Engineer: The target is ribosomal RNA small subunit methyltransferase A from Lygus hesperus.

Target sequence: MTYRHLLFMQQRLMAQLRLGYKDKFSLYVDKKRHVIDCTALCMSCNRLEQETLGHFILLCPIYKPYRLHYLQRFVPESCTIPAERVDSTMLDLLNCSDDLDKVAAICRYVRSALRLRSFSLNE

Starting minibinder: SREERAKRVIKKIPSPDPNIFERAVLLFMKVVGRSSPEEEAELSRLLEELGPEGFEKIEEVYLEVLSQ

Predicted complex (target, then binder):
Amino acid sequence: MTYRHLLFMQQRLMAQLRLGYKDKFSLYVDKKRHVIDCTALCMSCNRLEQETLGHFILLCPIYKPYRLHYLQRFVPESCTIPAERVDSTMLDLLNCSDDLDKVAAICRYVRSALRLRSFSLNE
Amino acid sequence: SREERAKRVIKKIPSPDPNIFERAVLLFMKVVGRSSPEEEAELSRLLEELGPEGFEKIEEVYLEVLSQ
Repeated sequence: MTYRHLLFMQQRLMAQLRLGYKDKFSLYVDKKRHVIDCTALCMSCNRLEQETLGHFILLCPIYKPYRLHYLQRFVPESCTIPAERVDSTMLDLLNCSDDLDKVAAICRYVRSALRLRSFSLNE
Repeated sequence: SREERAKRVIKKIPSPDPNIFERAVLLFMKVVGRSSPEEEAELSRLLEELGPEGFEKIEEVYLEVLSQ
């Protein structure tokens, strides 16, 4: 895989994340389409919360070690994010086109989290 | 005893520093549940010390434990 191809795939994933669909969103990672129904409860955790993009990236406890590893310097886990600030926090996180290290961190988080999610759902 | 299952799996995976690796795996699994900021900071330091290859091995243990 060339460096140019990797950057393209990461920018495509970032564009998908920025679209912010209200009902369902599709993410293409590792040549697979992952569909998340934002109106359904997250089946990965026991918090009885809808699986919105904000839940998936910022809140779900199942992915906490991935956030500590990839996202801590951008959104520290010690920061409590009240519900009314989740959307703005997501917009700030995704506003990163010129920061290739931040783009890579977000995309690696999403890839790792989707892999764990797929394992949890397909068992 | 998720911890006991993890320790069995850890024995199967070669690591240059087995004590650091075991500590990192147990912290990785603990921060999914209840953890302190000090434990979260320690995990971050251990993940940096172990590098990308160590992180991949931690994920391998975690997924194996979940499969049991």

Analyst: All structures and binding outcomes here are computed predictions, not measurements.

Engineer: What happens with binder mutations Phe28 to Ile, Ser44 to Ala and Phe55 to Leu?

Analyst: The design is a much poorer predicted binder, with no reliable placement on the target. In the start, Phe28 on binder helix 2 rests against target Pro65 and Tyr66, and Phe55 on helix 4 meets target Tyr66, His69 and Tyr70. Ser44, on helix 3, only grazes target Leu68. Losing the aromatic rings may be the cost, though the mutations cannot be separated.

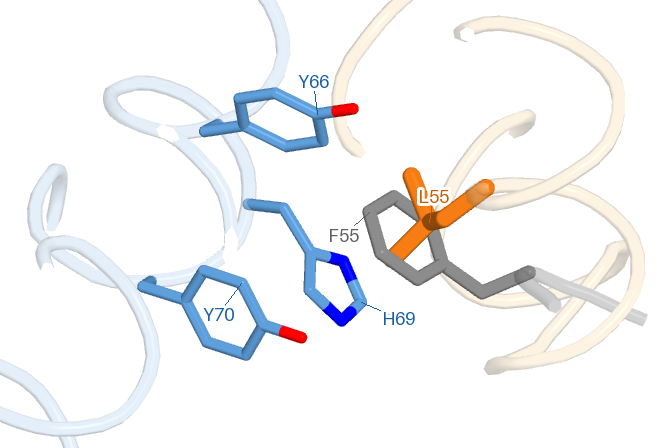
Binder Phe55 to Leu near target Tyr66, His69 and Tyr70, with the old side chain gray, the new one orange and target residues blue. Each close-up shows one of several predicted models, with close polar atoms joined by dashes; the text goes by what most predictions agree on, which may be fewer bonds.

Engineer: And Phe28 to Tyr, Glu59 to Ile and Leu66 to Phe?

Analyst: It is predicted to bind far more weakly, and its position is uncertain. On binder helix 4, Glu59 hydrogen-bonds to target Tyr66 and forms a salt bridge with target Arg115; isoleucine can do neither. The other mutations add a hydroxyl near target Pro65 and bulk near target Phe119, and either could contribute.

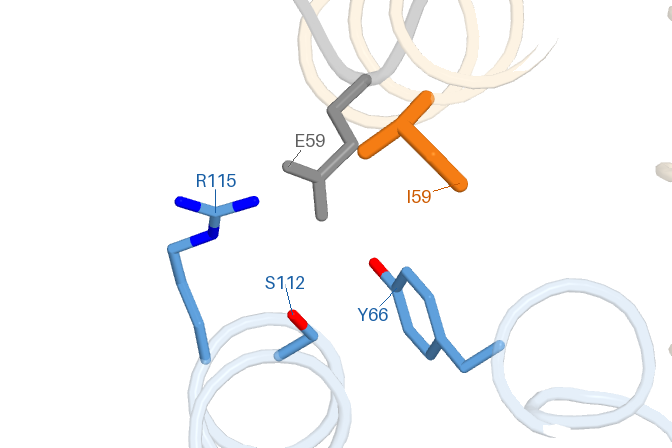
Binder Glu59 to Ile, with target Tyr66, Ser112 and Arg115.

Engineer: What about Phe55 to Thr alone?

Analyst: The predicted effect is strongly negative, leaving no credible complex. Small, polar threonine probably cannot cover target Tyr66, His69 and Tyr70 as the phenyl ring does. The start remains the incumbent.

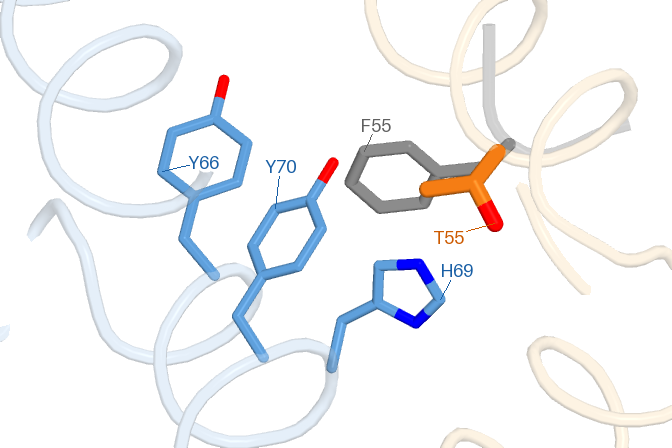
Binder Phe55 to Thr beside target Tyr66, His69 and Tyr70.

Engineer: How do Phe28 to Tyr, Ser44 to Ala and Leu50 to Ile fare?

Analyst: They are far inferior by the score, with no dependable binding geometry. Binder Ser44 is peripheral, and Leu50 on helix 3 has no consistent target contact. That casts suspicion on the new hydroxyl, which may be hard to bury against target Pro65 and Tyr66, although the other mutations could disturb the binder's fold.

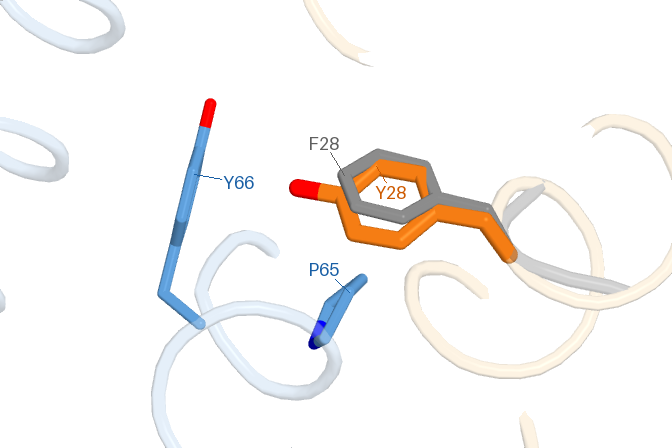
Binder Phe28 to Tyr, overlaid on the earlier design's pose, with target Pro65 and Tyr66.

Engineer: What does Val31 to Phe do?

Analyst: It is predicted to be severely damaging. Val31, on binder helix 2, nestles against target Pro65 and Leu68, while the mutant finds no convincing placement. Both side chains are hydrophobic, so the likely problem is a ring too large for the space.

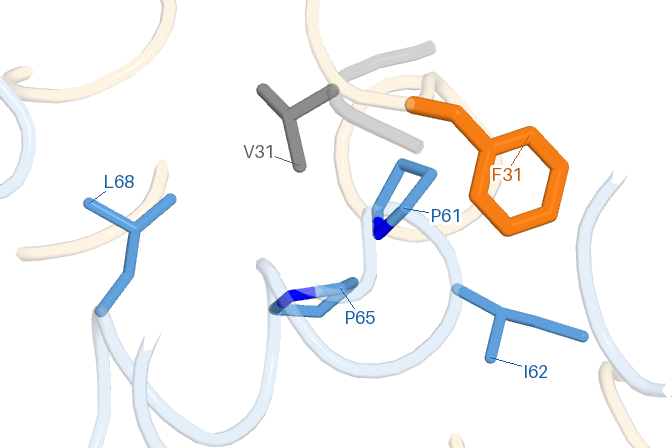
Binder Val31 to Phe among target Pro61, Ile62, Pro65 and Leu68.

Engineer: Next are Leu47 to Ile, Phe55 to Tyr and Leu63 to Tyr.

Analyst: That design is a far poorer predicted binder, without a trustworthy pose. In the incumbent, Leu47 on helix 3 touches target His69, and Leu63 on helix 4 touches target Phe119. Isoleucine branches closer to the backbone, and the tyrosines bring hydroxyls to hydrophobic contacts. Any of these could spoil the fit.

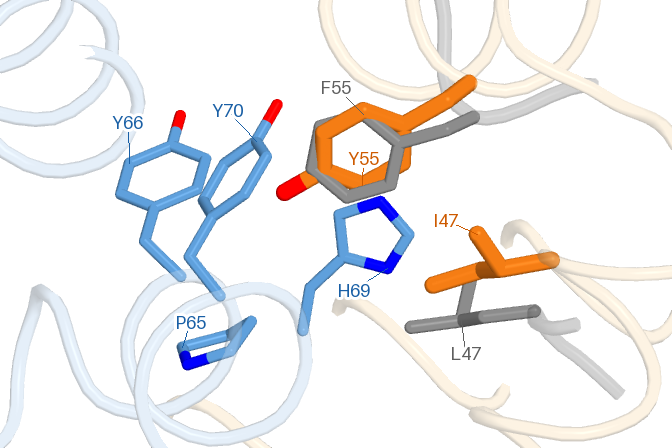
Binder Phe55 to Tyr and Leu47 to Ile, with target Pro65, Tyr66, His69 and Tyr70.

Engineer: And Phe28 to Val, Val31 to Trp and Ser67 to Phe?

Analyst: The predicted effect is heavily negative, and no clear arrangement emerges. Around target Pro65, the binder loses a ring at position 28 and gains a bigger one at 31, where phenylalanine already seems too large. Ser67, late in helix 4, only brushes target Phe119, and its mutation cannot be judged separately.

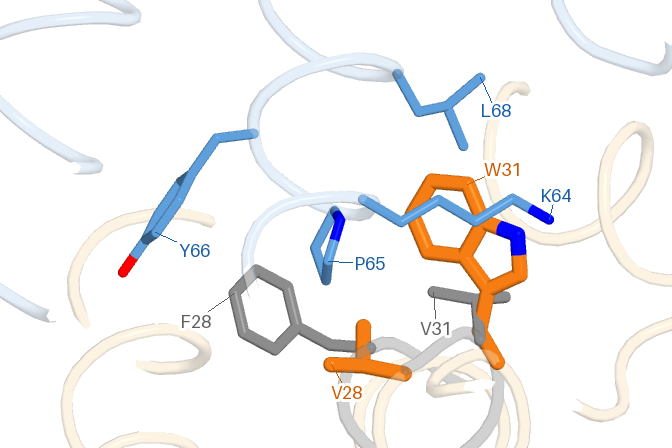
Binder Val31 to Trp and Phe28 to Val, with target Lys64, Pro65, Tyr66 and Leu68.

Engineer: What about Ser44 to Asn, Leu47 to Ile and Phe55 to Trp?

Analyst: The design is predicted to bind much more weakly and cannot be placed reliably. Tryptophan keeps an aromatic ring for target Tyr66, His69 and Tyr70, but may be too wide. The accompanying mutations, near target Leu68 and His69, could also be responsible.

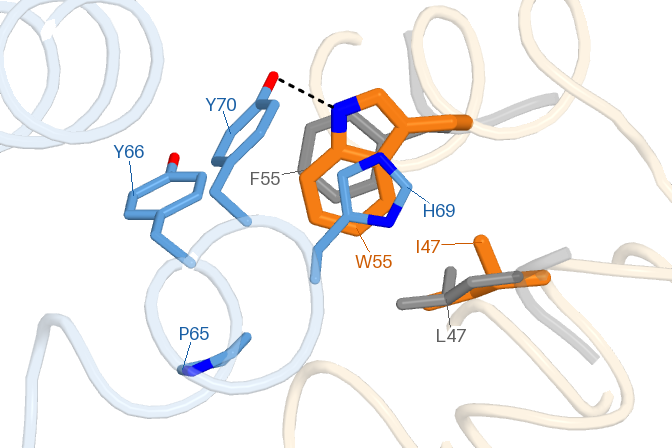
Binder Phe55 to Trp and Leu47 to Ile, with target Pro65, Tyr66, His69 and Tyr70.

Engineer: How does Glu40 to Met compare?

Analyst: It is greatly inferior by the score, with its pose unresolved. Glu40, on binder helix 3, lies against target Lys64 and Leu68 and forms a salt bridge with that lysine. Methionine has similar length but no charge, which suggests the charge pairing matters.

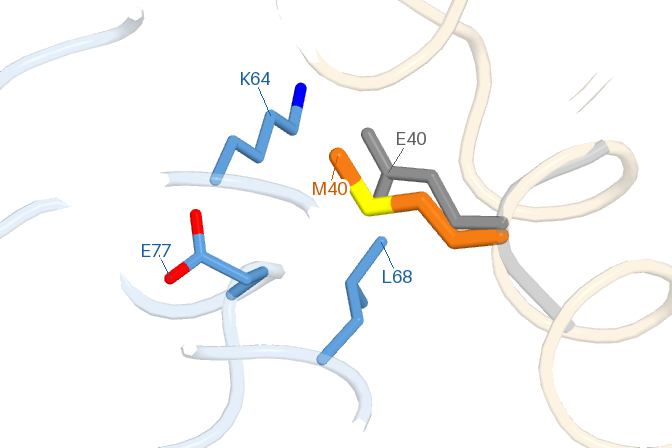
Binder Glu40 to Met, overlaid on the earlier design's pose, with target Lys64, Leu68 and Glu77.

Engineer: And Leu47 to Phe?

Analyst: It is a much better predicted binder and becomes the incumbent. Where leucine reaches only target His69, phenylalanine also meets target Pro65 and Leu68. The broad ring plausibly fills spare room along this target helix. The gain comes even though binder Glu59 loses its salt bridge with target Arg115.

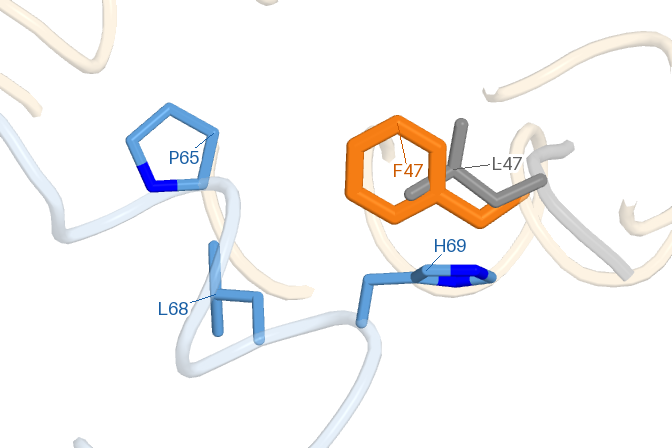
Binder Leu47 to Phe beside target Pro65, Leu68 and His69.

Engineer: On that design, what do Glu60 to Arg, Tyr62 to Lys and Leu63 to Gly do?

Analyst: They are predicted to be very damaging, leaving no credible pose. All sit on binder helix 4. In the incumbent, Tyr62 contacts target Leu116, Leu63 lies against target Arg115, Leu116 and Phe119, and Glu60 has no lasting contact. Glycine removes a hydrophobic side chain and can loosen a helix, while the new positive charges may repel target Arg115.

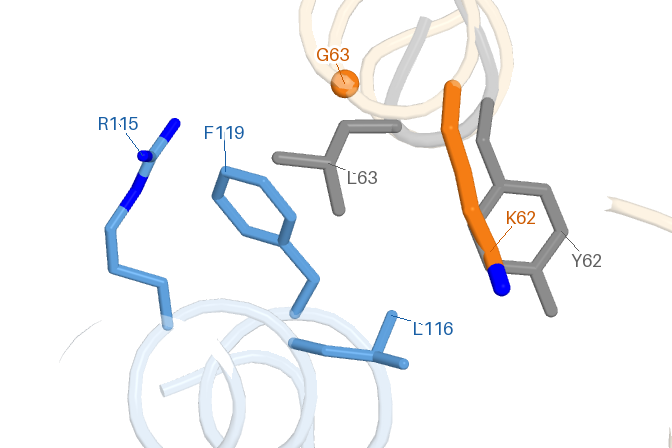
Binder Leu63 to Gly and Tyr62 to Lys, with target Arg115, Leu116 and Phe119.

Engineer: What about Phe47 to Ile?

Analyst: It is predicted to bind far more weakly than the incumbent. Isoleucine loses the ring's contacts with target Pro65 and Leu68 and only skims target His69. Hydrophobicity alone seems insufficient here; the side chain apparently needs reach and breadth.

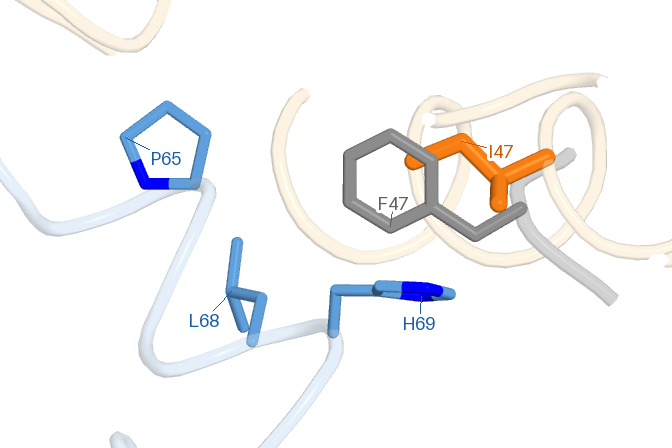
Binder Phe47 to Ile beside target Pro65, Leu68 and His69.

Engineer: And Glu40 to Asp, Phe55 to Leu and Glu59 to Leu?

Analyst: The predicted effect is sharply negative, with no settled placement. Aspartate retains the charge facing target Lys64. The leucines, however, remove both a ring and a hydrogen-bond partner from target Tyr66, making them the likelier causes.

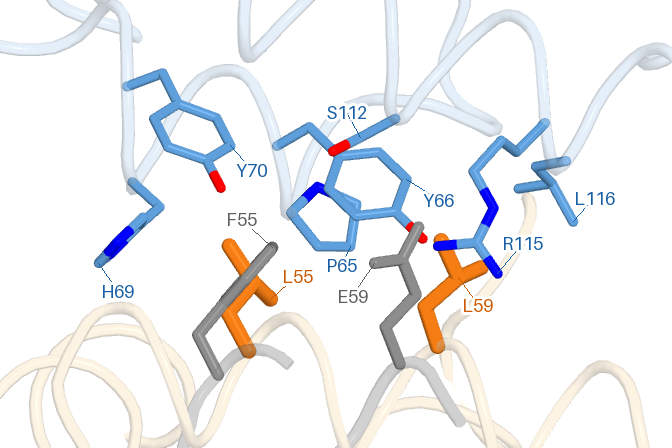
Binder Phe55 to Leu and Glu59 to Leu, with target Pro65, Tyr66, His69, Tyr70, Ser112, Arg115 and Leu116.

Engineer: How do Glu59 to Gln, Glu60 to Asp and Tyr62 to Trp fare?

Analyst: The design is superior by the score and becomes the incumbent. Binder Gln59 keeps the contact and hydrogen bond with target Tyr66. Asp60 forms a salt bridge with target Arg115 that Glu60 lacks. Trp62 only grazes target Tyr66 and Leu116, whereas tyrosine sits against the latter. The new salt bridge is a plausible explanation, but its effect is not isolated.

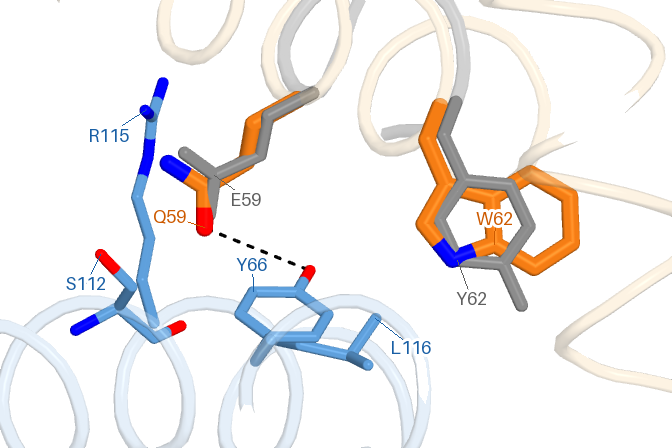
Binder Glu59 to Gln and Tyr62 to Trp, with target Tyr66, Ser112, Arg115 and Leu116.

Engineer: What about Glu40 to Asp, Gln59 to Asp and Leu63 to Phe?

Analyst: This design is predicted to bind more tightly, and all three mutations carry forward. Binder Asp40 preserves the salt bridge with target Lys64 and the contact with Leu68. Asp59 keeps the hydrogen bond to target Tyr66 and adds a salt bridge with Arg115. Phe63 meets target Arg115, Leu116 and Phe119 as leucine does, perhaps covering them more fully. Ser35, in a binder loop, also gains a hydrogen bond to target Lys64. No single mutation can take the credit.

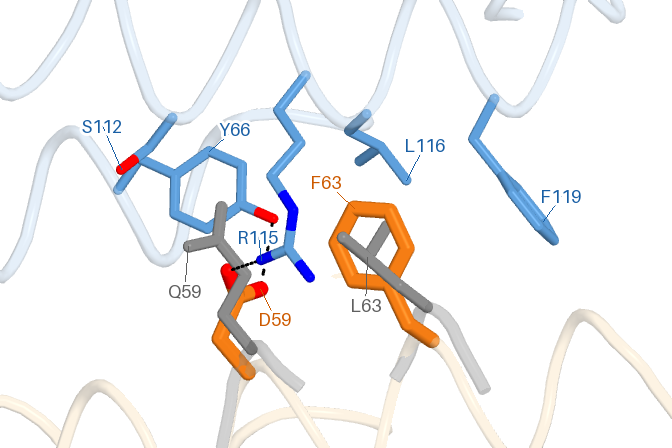
Binder Leu63 to Phe and Gln59 to Asp, with target Tyr66, Ser112, Arg115, Leu116 and Phe119.

Engineer: And Val31 to Tyr, Phe47 to Met and Phe55 to Trp?

Analyst: It is a much poorer predicted binder, with no reliable pose. Binder Val31, now against target Lys64, Pro65 and Leu68, again gives way to a bulky ring. Flexible methionine replaces the ring spanning target Pro65, Leu68 and His69, and tryptophan may crowd target Tyr66 and Tyr70. Each is a plausible cause, and the incumbent stays.

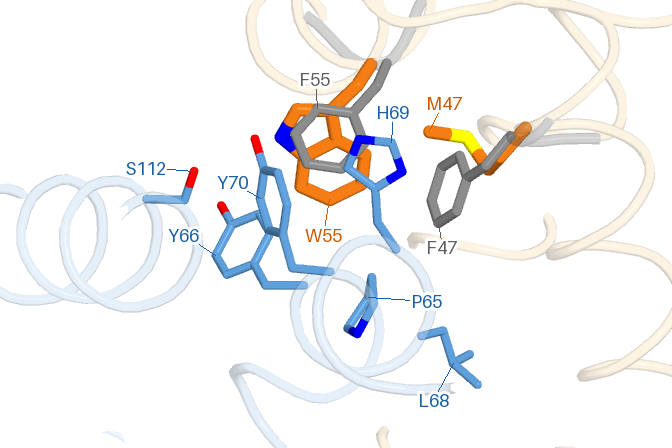
Binder Phe55 to Trp and Phe47 to Met, overlaid on the earlier design's pose, with target Pro65, Tyr66, Leu68, His69, Tyr70 and Ser112.

Engineer: Which design is best overall?

Analyst: The one carrying Glu40 to Asp, Leu47 to Phe, Glu59 to Asp, Glu60 to Asp, Tyr62 to Trp and Leu63 to Phe. It is a far better predicted binder than the start, with a confidently modeled interface.

Final sequence: SREERAKRVIKKIPSPDPNIFERAVLLFMKVVGRSSPEEDAELSRLFEELGPEGFEKIDDVWFEVLSQ

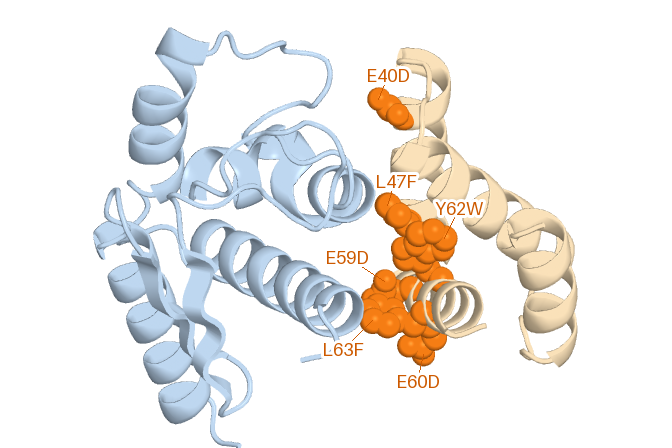
The final complex, with the target pale blue, the binder pale orange and side chains that differ from the start as orange spheres.

Engineer: What does this target want from a binder?

Analyst: The predictions favor close hydrophobic cover of the target helix from Pro65 to Tyr70. Binder Phe47 has the clearest support, alongside Phe55, Phe28 and the compact Val31 and Val32. On the target's other contacted helix, binder Phe63, Leu66 and Ser67 gather around Phe119. Trp62 is retained without a firm contact.

They also favor acids facing the target's positive charges: binder position 40 for Lys64, assisted by Ser35, and positions 59 and 60 for Arg115. Position 59 appears to need a hydrogen-bond partner for target Tyr66, a role glutamate, glutamine and aspartate all fill.

Single mutations argue against a bulky ring at binder position 31, losing the charge at 40, isoleucine at 47 and threonine at 55. With less certainty, combined mutations argue against other replacements of Phe28 or Phe55, hydrophobic residues at 59, glycine at 63 and positive charges near target Arg115.